# Side-chain swaps in an antibody against a DUF86 domain-containing protein

The target, a DUF86 domain-containing protein: MSRHTELRLLDMLDAIERIFSYAKGMRYNNFLTDRKTQDAIVRNIEIIGEAARGIPKTFRVDNPQIPWDEIIGMRNIIVHHYFGILLDVVWDIVKKELPKLKKQIKSIIKVN

The starting antibody Fv, numbered sequentially along each chain: VH: QVQLKESGPGLVAPSQSLSITCTVSGFSGWLSGDNWVRQPPGKGLEWLGMISETDIEFYNSALKSRLSISKDNSKSQVFLKMNSLHTDDTARYYCARRKGFALKYWGQGTTLTVSS VL: DIQMTQSPASLSASVGETVTITCRASGNVFKFLAWYQQKQGKSPQLLVYYADKLADGVPSRFSGSGSGTQYSLKINSLQPEDFGSYYCQHFFQRPLTFGGGTKLEIK

Modelled complex:
Amino acid sequence: MSRHTELRLLDMLDAIERIFSYAKGMRYNNFLTDRKTQDAIVRNIEIIGEAARGIPKTFRVDNPQIPWDEIIGMRNIIVHHYFGILLDVVWDIVKKELPKLKKQIKSIIKVN
Amino acid sequence: QVQLKESGPGLVAPSQSLSITCTVSGFSGWLSGDNWVRQPPGKGLEWLGMISETDIEFYNSALKSRLSISKDNSKSQVFLKMNSLHTDDTARYYCARRKGFALKYWGQGTTLTVSS
Amino acid sequence: DIQMTQSPASLSASVGETVTITCRASGNVFKFLAWYQQKQGKSPQLLVYYADKLADGVPSRFSGSGSGTQYSLKINSLQPEDFGSYYCQHFFQRPLTFGGGTKLEIK
Repeated sequence: MSRHTELRLLDMLDAIERIFSYAKGMRYNNFLTDRKTQDAIVRNIEIIGEAARGIPKTFRVDNPQIPWDEIIGMRNIIVHHYFGILLDVVWDIVKKELPKLKKQIKSIIKVN
Repeated sequence: QVQLKESGPGLVAPSQSLSITCTVSGFSGWLSGDNWVRQPPGKGLEWLGMISETDIEFYNSALKSRLSISKDNSKSQVFLKMNSLHTDDTARYYCARRKGFALKYWGQGTTLTVSS
Repeated sequence: DIQMTQSPASLSASVGETVTITCRASGNVFKFLAWYQQKQGKSPQLLVYYADKLADGVPSRFSGSGSGTQYSLKINSLQPEDFGSYYCQHFFQRPLTFGGGTKLEIK
């Protein structure tokens, strides 16, 4: 694993940890009305996508357990989050998908 | 591979309640959510509702007062309940799992007939 | 709620022809739109997602296009296995409504 790839994976972990900090102790109904927290989470989801896009395609092919295309494409979610329907999708990402992604990234870093 | 299978009563009398079970197997990836869709004989598809990964429920506005969707993750099952059945509720009922912004995985459907 | 108006309701065409089916949304759905094929007696199958992305295994003679409130499914060089019903569905906000369907029949 190259130093460049390792740094991008660490950028993803850092952004995930910031999201967890922002959402700590928060319930869905509180999230719906907390624009500041929404904006902070959405910004860090974008950072995760940008970091993933900076990882070489060969590395992504070698690690198919990570859903790279969905992660990189999360920016489309960000564009439309203010319409309300996408806030439940953002919430699902934070509560269900990012914990899985964190474990997957840590596993890759430990092996390499 | 994700597979879904609906199981329901087949025939029900008017004014009774419907309960349909969807059993889901396999992995589906990011942005999943379990949806119910029905199709009356010879007619189009009608979205009934869904339950998100975090148990947030959404319903068709016209049917909301009669519908409930729930799930049991330990059994990999999703449930549709519909109260106060009419003959107009006769349809094929599908469960479908969302992947991203599409219903990618569909069950075979189960037919409900509401008749005296 | 966003309503999907699909046209035509039915369509007859010969093998080898090109056909286009349209969906109009009552409000902007920002390309969060899917197309499905349903053959007689079968479950719907995903053809297109995000307006213009082909689902895995879908022949390249199918293509989706559109933005805003106007979306189209095009089938080039129609094959006998392509007849059946076609539905659009938006994924922008709940409820996730379907279009009324288009029945494609072969002459």

All structures and binding outcomes here are computer predictions rather than measurements.

## 1. Heavy-chain K99S and light-chain F30Y/Q93R

Heavy-chain Lys99 formed a salt bridge with the target's Glu70. Light-chain Phe30 rested against target His80 and Phe83, and Gln93 against Ile85.

Predicted binding was about the same, so the starting design remained the running best. Ser99 had no lasting contact, while Tyr30 and Arg93 only grazed target His81 and Leu86, respectively. The original contacts seemed dispensable, although the swaps could have offset one another.

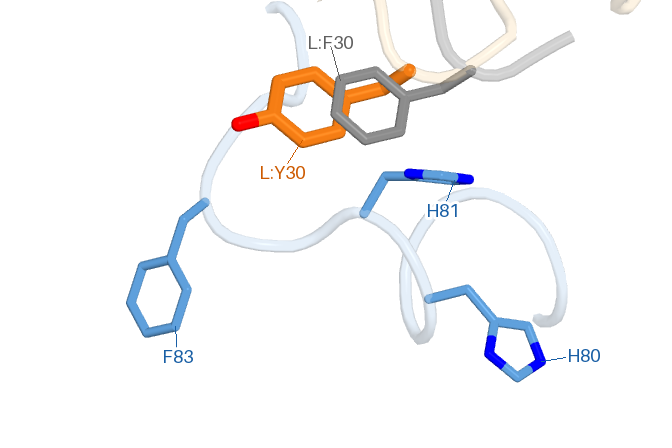
Light-chain F30Y beside target His80, His81 and Phe83, with the old side chain gray, the new one orange and target residues blue. These views use one predicted model apiece and draw its polar contacts as dashes; the text goes by what most predictions agree on, which may be fewer bonds.

## 2. Light-chain F32S

Phe32, in the first light-chain binding loop, CDR-L1, leaned on the target's His80.

The variant ranked about level and was set aside. Serine made no consistent contact, suggesting that the ring had contributed little there.

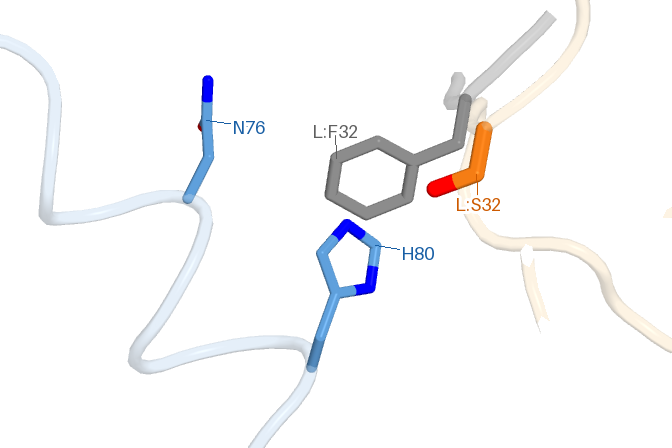
Light-chain F32S with target Asn76 and His80.

## 3. Heavy-chain F101S

Phe101 in CDR-H3 packed against Ile77 on a target helix.

With serine, predicted binding was weaker, and the model could not place the antibody reliably. The swap was dropped. A small polar side chain probably could not cover the hydrophobic surface that the ring had buried.

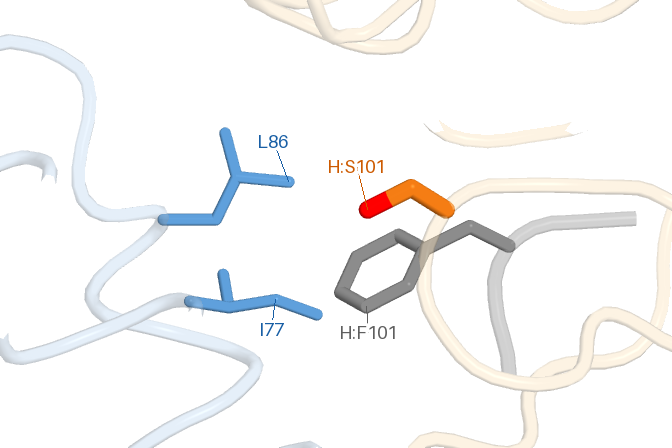
Heavy-chain F101S with target Ile77 and Leu86.

## 4. Light-chain Q93W

Gln93 in CDR-L3 lay against Ile85 in a target loop.

This variant ranked far lower and was discarded. With no dependable binding pose, contacts could not explain the drop, though tryptophan's broad double ring may have fitted poorly beside the loop.

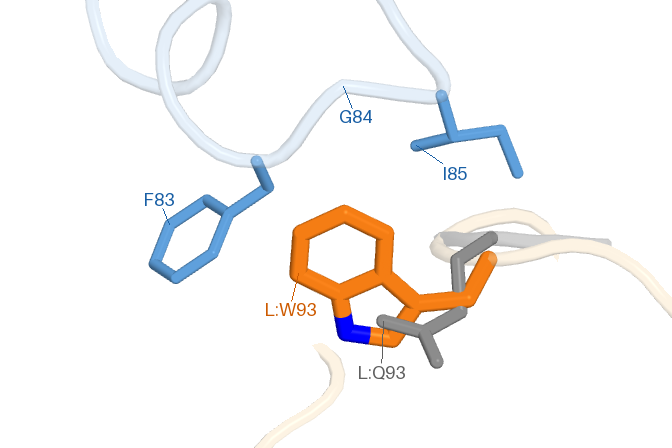
Light-chain Q93W overlaid on the earlier design's pose, with target Phe83, Gly84 and Ile85.

## 5. Heavy-chain W30F/E53L and light-chain F92A

Heavy-chain Trp30 covered the target's Pro67, Glu70, Ile71, Met74 and Glu97. Heavy-chain Glu53 touched target Lys96 but sat near the acidic Asp92 and Glu97. Light-chain Phe92 contacted target His80 and Phe83.

The combination was a better predicted binder and became the running best. Phe30 kept the tryptophan's partners except Ile71, and Ala92 merely brushed target Leu86. Leu53 nestled against target Asp92 and Lys96, with a backbone hydrogen bond to Asp92. Relief of charge repulsion was a plausible reason for the gain, but no swap was tested alone.

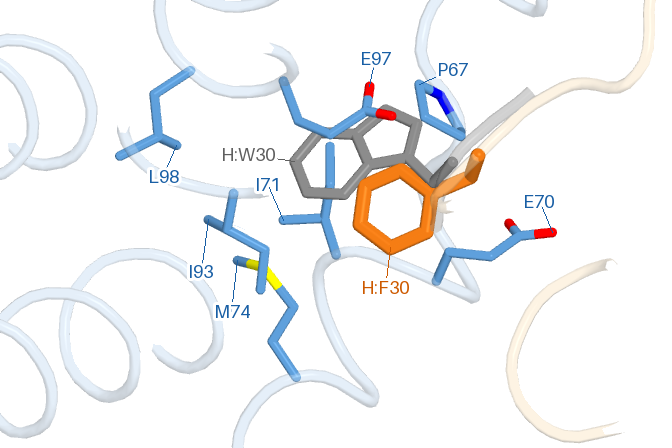
Heavy-chain W30F with target residues including Pro67, Glu70, Ile71, Met74 and Glu97.

## 6. Heavy-chain F58M

Phe58 in CDR-H2 rested on the target's Asp88.

The variant ranked lower and was not kept. Methionine still reached Asp88, and light-chain Arg94 now packed there too, but heavy-chain Leu53 lost its backbone hydrogen bond to target Asp92. The rigid ring may have positioned the loop better than a flexible chain could.

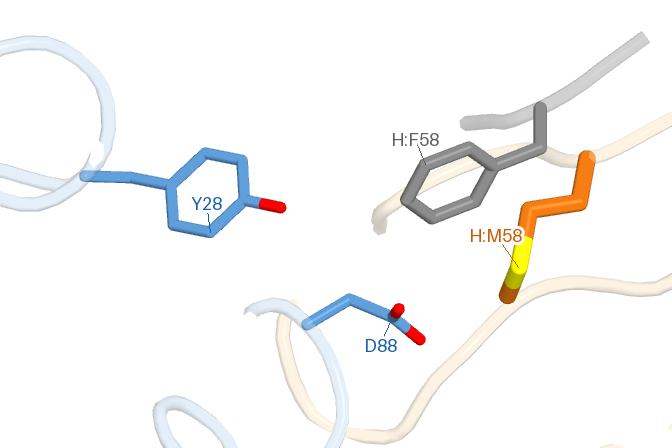
Heavy-chain F58M with target Tyr28 and Asp88.

## 7. Heavy-chain L31F and light-chain Y50F

Heavy-chain Leu31 touched the target's Val89, Ile93 and Glu97, and its backbone hydrogen-bonded to Glu97. Light-chain Tyr50 packed against and hydrogen-bonded to target Asn76.

The pair was expected to be a weaker binder and was left behind. Phe31 reached target Met74 and Ile77 but gave up Glu97, and Phe50, lacking a hydroxyl, scarcely met Asn76. Heavy-chain Arg98 also lost a salt bridge to target Asp92. The added hydrophobic contact apparently did not repay the polar losses.

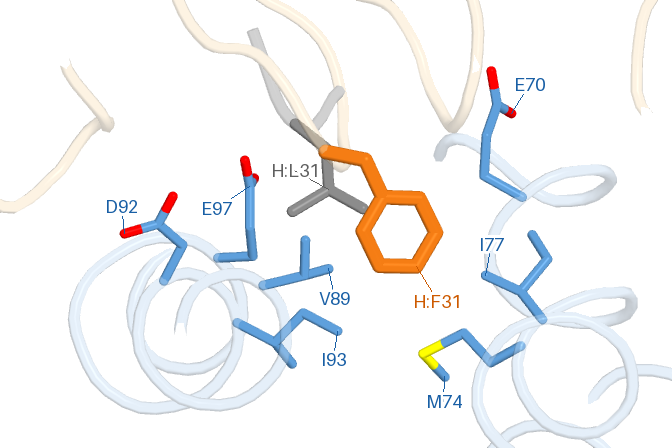
Heavy-chain L31F with target residues including Met74, Ile77, Val89, Ile93 and Glu97.

## 8. Light-chain F30Y

This swap returned on its own, with Phe30 still lying against the target's His80 and Phe83.

Predicted binding hardly moved, and phenylalanine stayed. Tyrosine held on to His80 but not Phe83, hinting that the Phe83 contact mattered little.

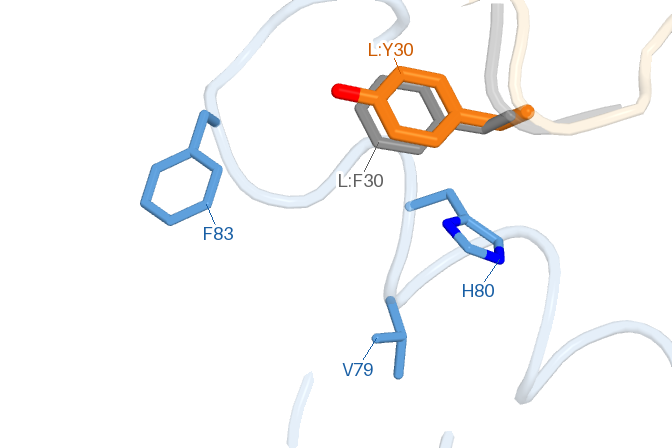
Light-chain F30Y with target Val79, His80 and Phe83.

## 9. Heavy-chain I56Y/F58R and light-chain F30N

Heavy-chain Ile56 contacted the target's Tyr28, and heavy-chain Phe58 its Asp88. Light-chain Phe30 sat against target His80 and Phe83.

The result was a much poorer predicted binder and was dropped. No trustworthy pose emerged, leaving the cause open. Arginine might have seemed a natural partner for Asp88, but this was another decline that involved removing the Phe58 ring.

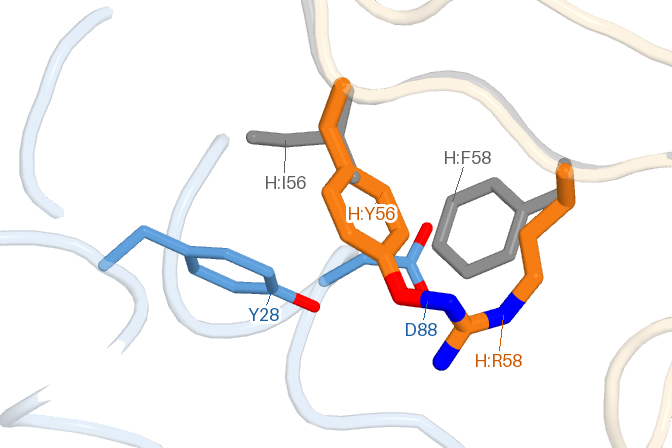
Heavy-chain I56Y/F58R overlaid on the earlier design's pose, with target Tyr28 and Asp88.

## 10. Heavy-chain S52K/T54Y and light-chain F30L

Heavy-chain Ser52 and Thr54 both hydrogen-bonded to the target's Asp92, and Thr54 also fitted against target Trp91, Lys95 and Lys96. Light-chain Phe30 touched target His80 and Phe83.

Predicted binding was far weaker, and the running best stood. The pose was too uncertain to read. Lysine and tyrosine may have crowded the spot where small residues had let CDR-H2 approach the helix.

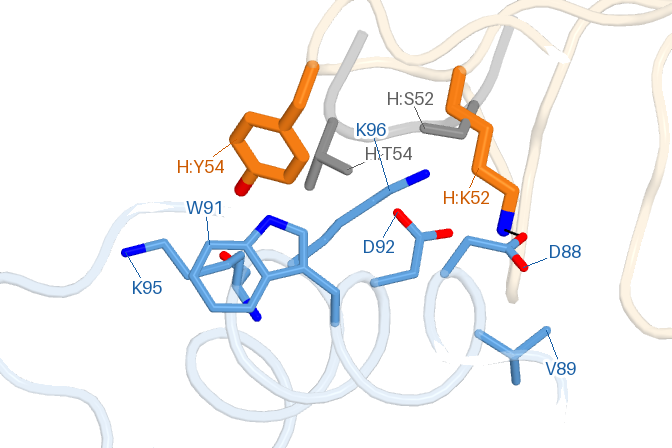
Heavy-chain S52K/T54Y with target residues including Trp91, Asp92, Lys95 and Lys96.

## 11. Heavy-chain F30W/T54S

Phe30 covered the target's Pro67, Glu70, Met74 and Glu97. Thr54 hydrogen-bonded to target Asp92 and packed along Trp91 to Lys96.

The ranking was essentially unchanged, and neither swap was adopted. Trp30 added target Ile71, Ile93 and a hydrogen bond to Glu97. Ser54 lost the packing but preserved the hydrogen bonds to Asp92. Either both positions tolerated these close relatives, or a gain balanced a loss.

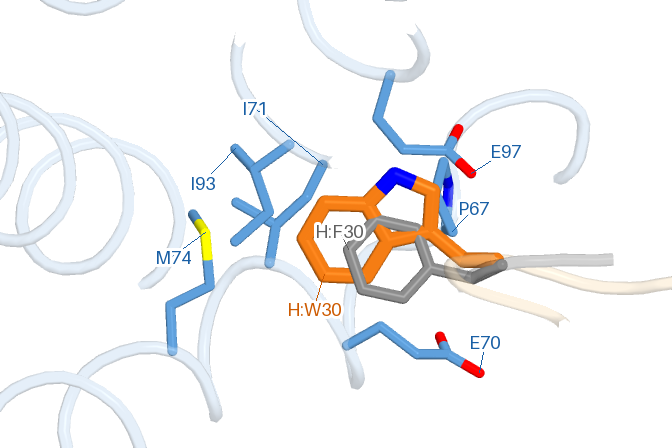
Heavy-chain F30W with target Pro67, Glu70, Ile71, Met74, Ile93 and Glu97.

## 12. Heavy-chain L53W/F101L and light-chain F32S

Heavy-chain Leu53 sat against the target's Asp92 and Lys96, and heavy-chain Phe101 now against Leu86 and Val89. Light-chain Phe32 touched target His80.

The variant ranked far lower, gave no reliable pose and was discarded. Since F32S had been neutral in the starting design, the likelier causes were extra bulk at position 53 or the missing ring at 101.

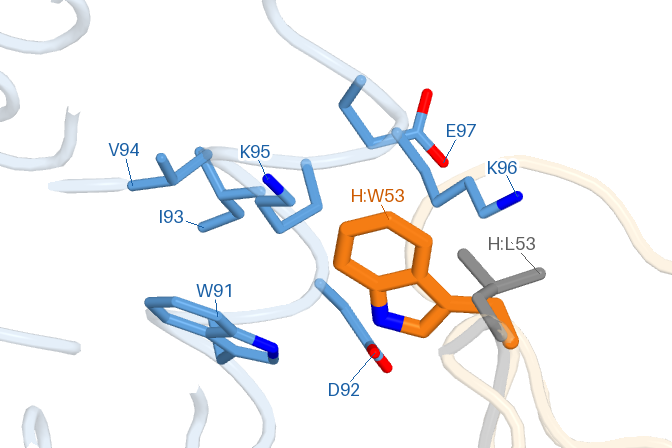
Heavy-chain L53W overlaid on the earlier design's pose, with target Trp91 through Glu97.

## 13. Heavy-chain S52T/G100M

Ser52 hydrogen-bonded to the target's Asp92, while Gly100 in CDR-H3 had no persistent contact.

Predicted binding was stronger, making this the new running best. Met100 reached target Glu70 and Met74, whereas Thr52 only skimmed Asp88 and Asp92. Light-chain Phe30 also shifted from target His80 toward Ile85. Methionine may have helped by covering surface that glycine left bare, though the two swaps were not separated.

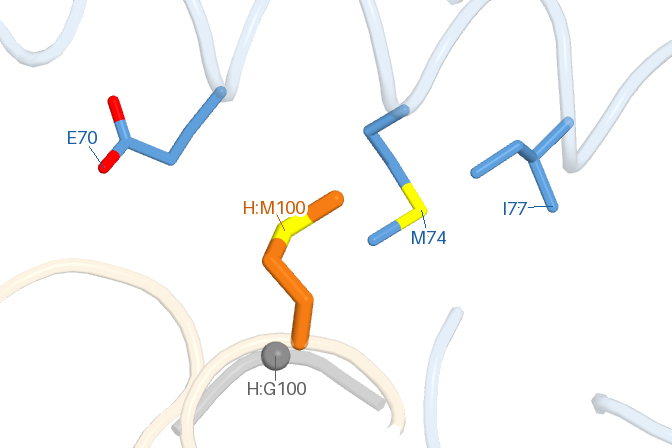
Heavy-chain G100M with target Glu70, Met74 and Ile77.

## 14. Heavy-chain L53F/F58L and light-chain F30W

Heavy-chain Leu53 contacted the target's Asp92, Lys96 and Glu97, and heavy-chain Phe58 its Asp88. Light-chain Phe30 lay against target His81 and Ile85.

This set was expected to bind much more weakly and was not retained. Without a credible pose, no single cause stood out, but it repeated two features of earlier declines: a ring at heavy-chain position 53 and the loss of one at 58.

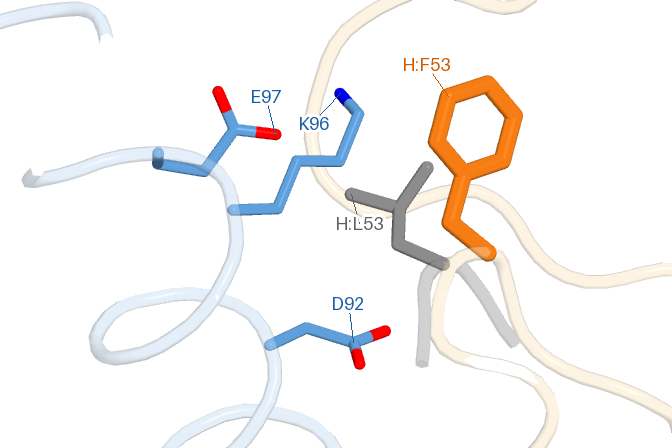
Heavy-chain L53F with target Asp92, Lys96 and Glu97.

## 15. Light-chain Q93Y

By this stage, Gln93 no longer touched the target consistently.

Tyrosine ranked higher and joined the running best. It packed against target Ile85, while light-chain Phe30 and Phe32 let go of His81. The new ring contact probably supplied the gain. Size alone seemed insufficient: tryptophan had ranked far lower here, albeit in the starting design, so shape or surroundings likely mattered.

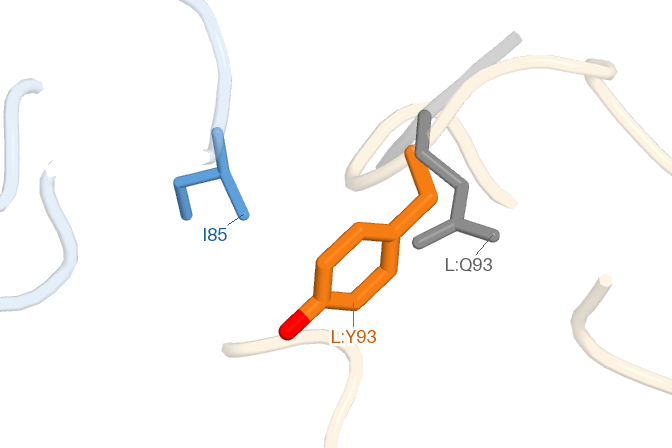
Light-chain Q93Y with target Ile85.

## 16. Heavy-chain F30R/M100Y/F101L

Phe30 covered the target's Pro67, Glu70, Met74 and Glu97. Met100 touched target Glu70, and Phe101 met Ile77, Leu86 and Val89.

The variant was a far poorer predicted binder and was dropped. The antibody adopted a different pose, in which Arg30 found no stable partner, Tyr100 moved to target Asp88 and Asp92, and Leu101 made only glancing contacts. Losing both phenylalanines may have unseated it.

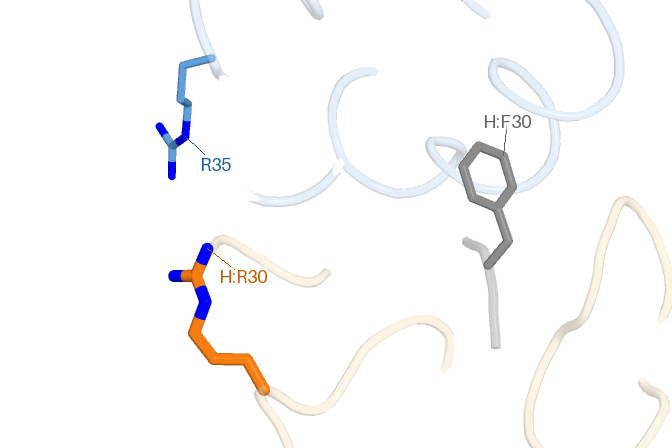
Heavy-chain F30R with target Arg35, showing the earlier binder overlaid on the variant's pose.

## What this target wants from a binder

The best design overall was variant 15, carrying heavy-chain W30F/S52T/E53L/G100M and light-chain F92A/Q93Y. It ranked far higher than the start, with a confidently predicted interface.

Its sequence: VH: QVQLKESGPGLVAPSQSLSITCTVSGFSGFLSGDNWVRQPPGKGLEWLGMITLTDIEFYNSALKSRLSISKDNSKSQVFLKMNSLHTDDTARYYCARRKMFALKYWGQGTTLTVSS VL: DIQMTQSPASLSASVGETVTITCRASGNVFKFLAWYQQKQGKSPQLLVYYADKLADGVPSRFSGSGSGTQYSLKINSLQPEDFGSYYCQHFAYRPLTFGGGTKLEIK

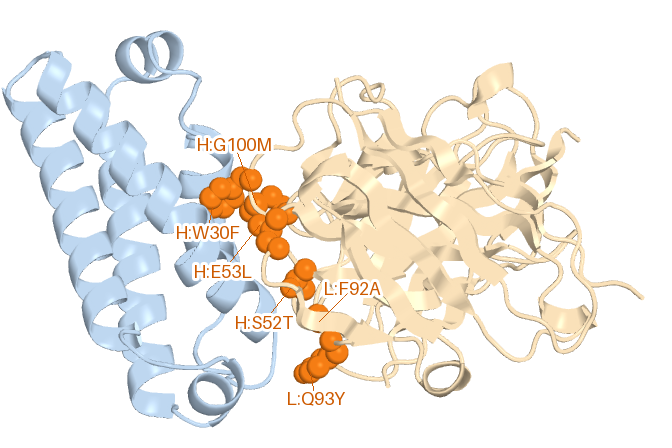
The final complex, with the target pale blue, the binder pale orange and side chains that differ from the start as orange spheres.

The predictions favored a heavy chain that covered the target's hydrophobic surface. That meant an aromatic residue at position 30 over target Pro67 and Met74, Leu31 against Val89 and Ile93, and Phe101 against Ile77, Leu86 and Val89. Met100 beside target Glu70 was part of a favorable pair of swaps.

Around target Asp92, they favored compact, uncharged heavy-chain residues: serine or threonine at 52, leucine at 53, and a small hydrogen-bonding side chain at 54. Heavy-chain Phe58 suited target Asp88. Salt bridges joined heavy-chain Arg98 to target Asp92, light-chain Arg94 to Asp88 and heavy-chain Lys99 to Glu70, though the last seemed dispensable early on.

On the light chain, the clearest predicted gain was Tyr93 against target Ile85, while contacts with target His80 and Phe83 appeared to count for little.

The predictions argued against replacing heavy-chain Phe58 or Phe101, or putting tryptophan at light-chain 93. More tentatively, since these swaps came in groups, they disfavored an acid at heavy-chain 53 and bulky side chains at heavy-chain 52 to 54.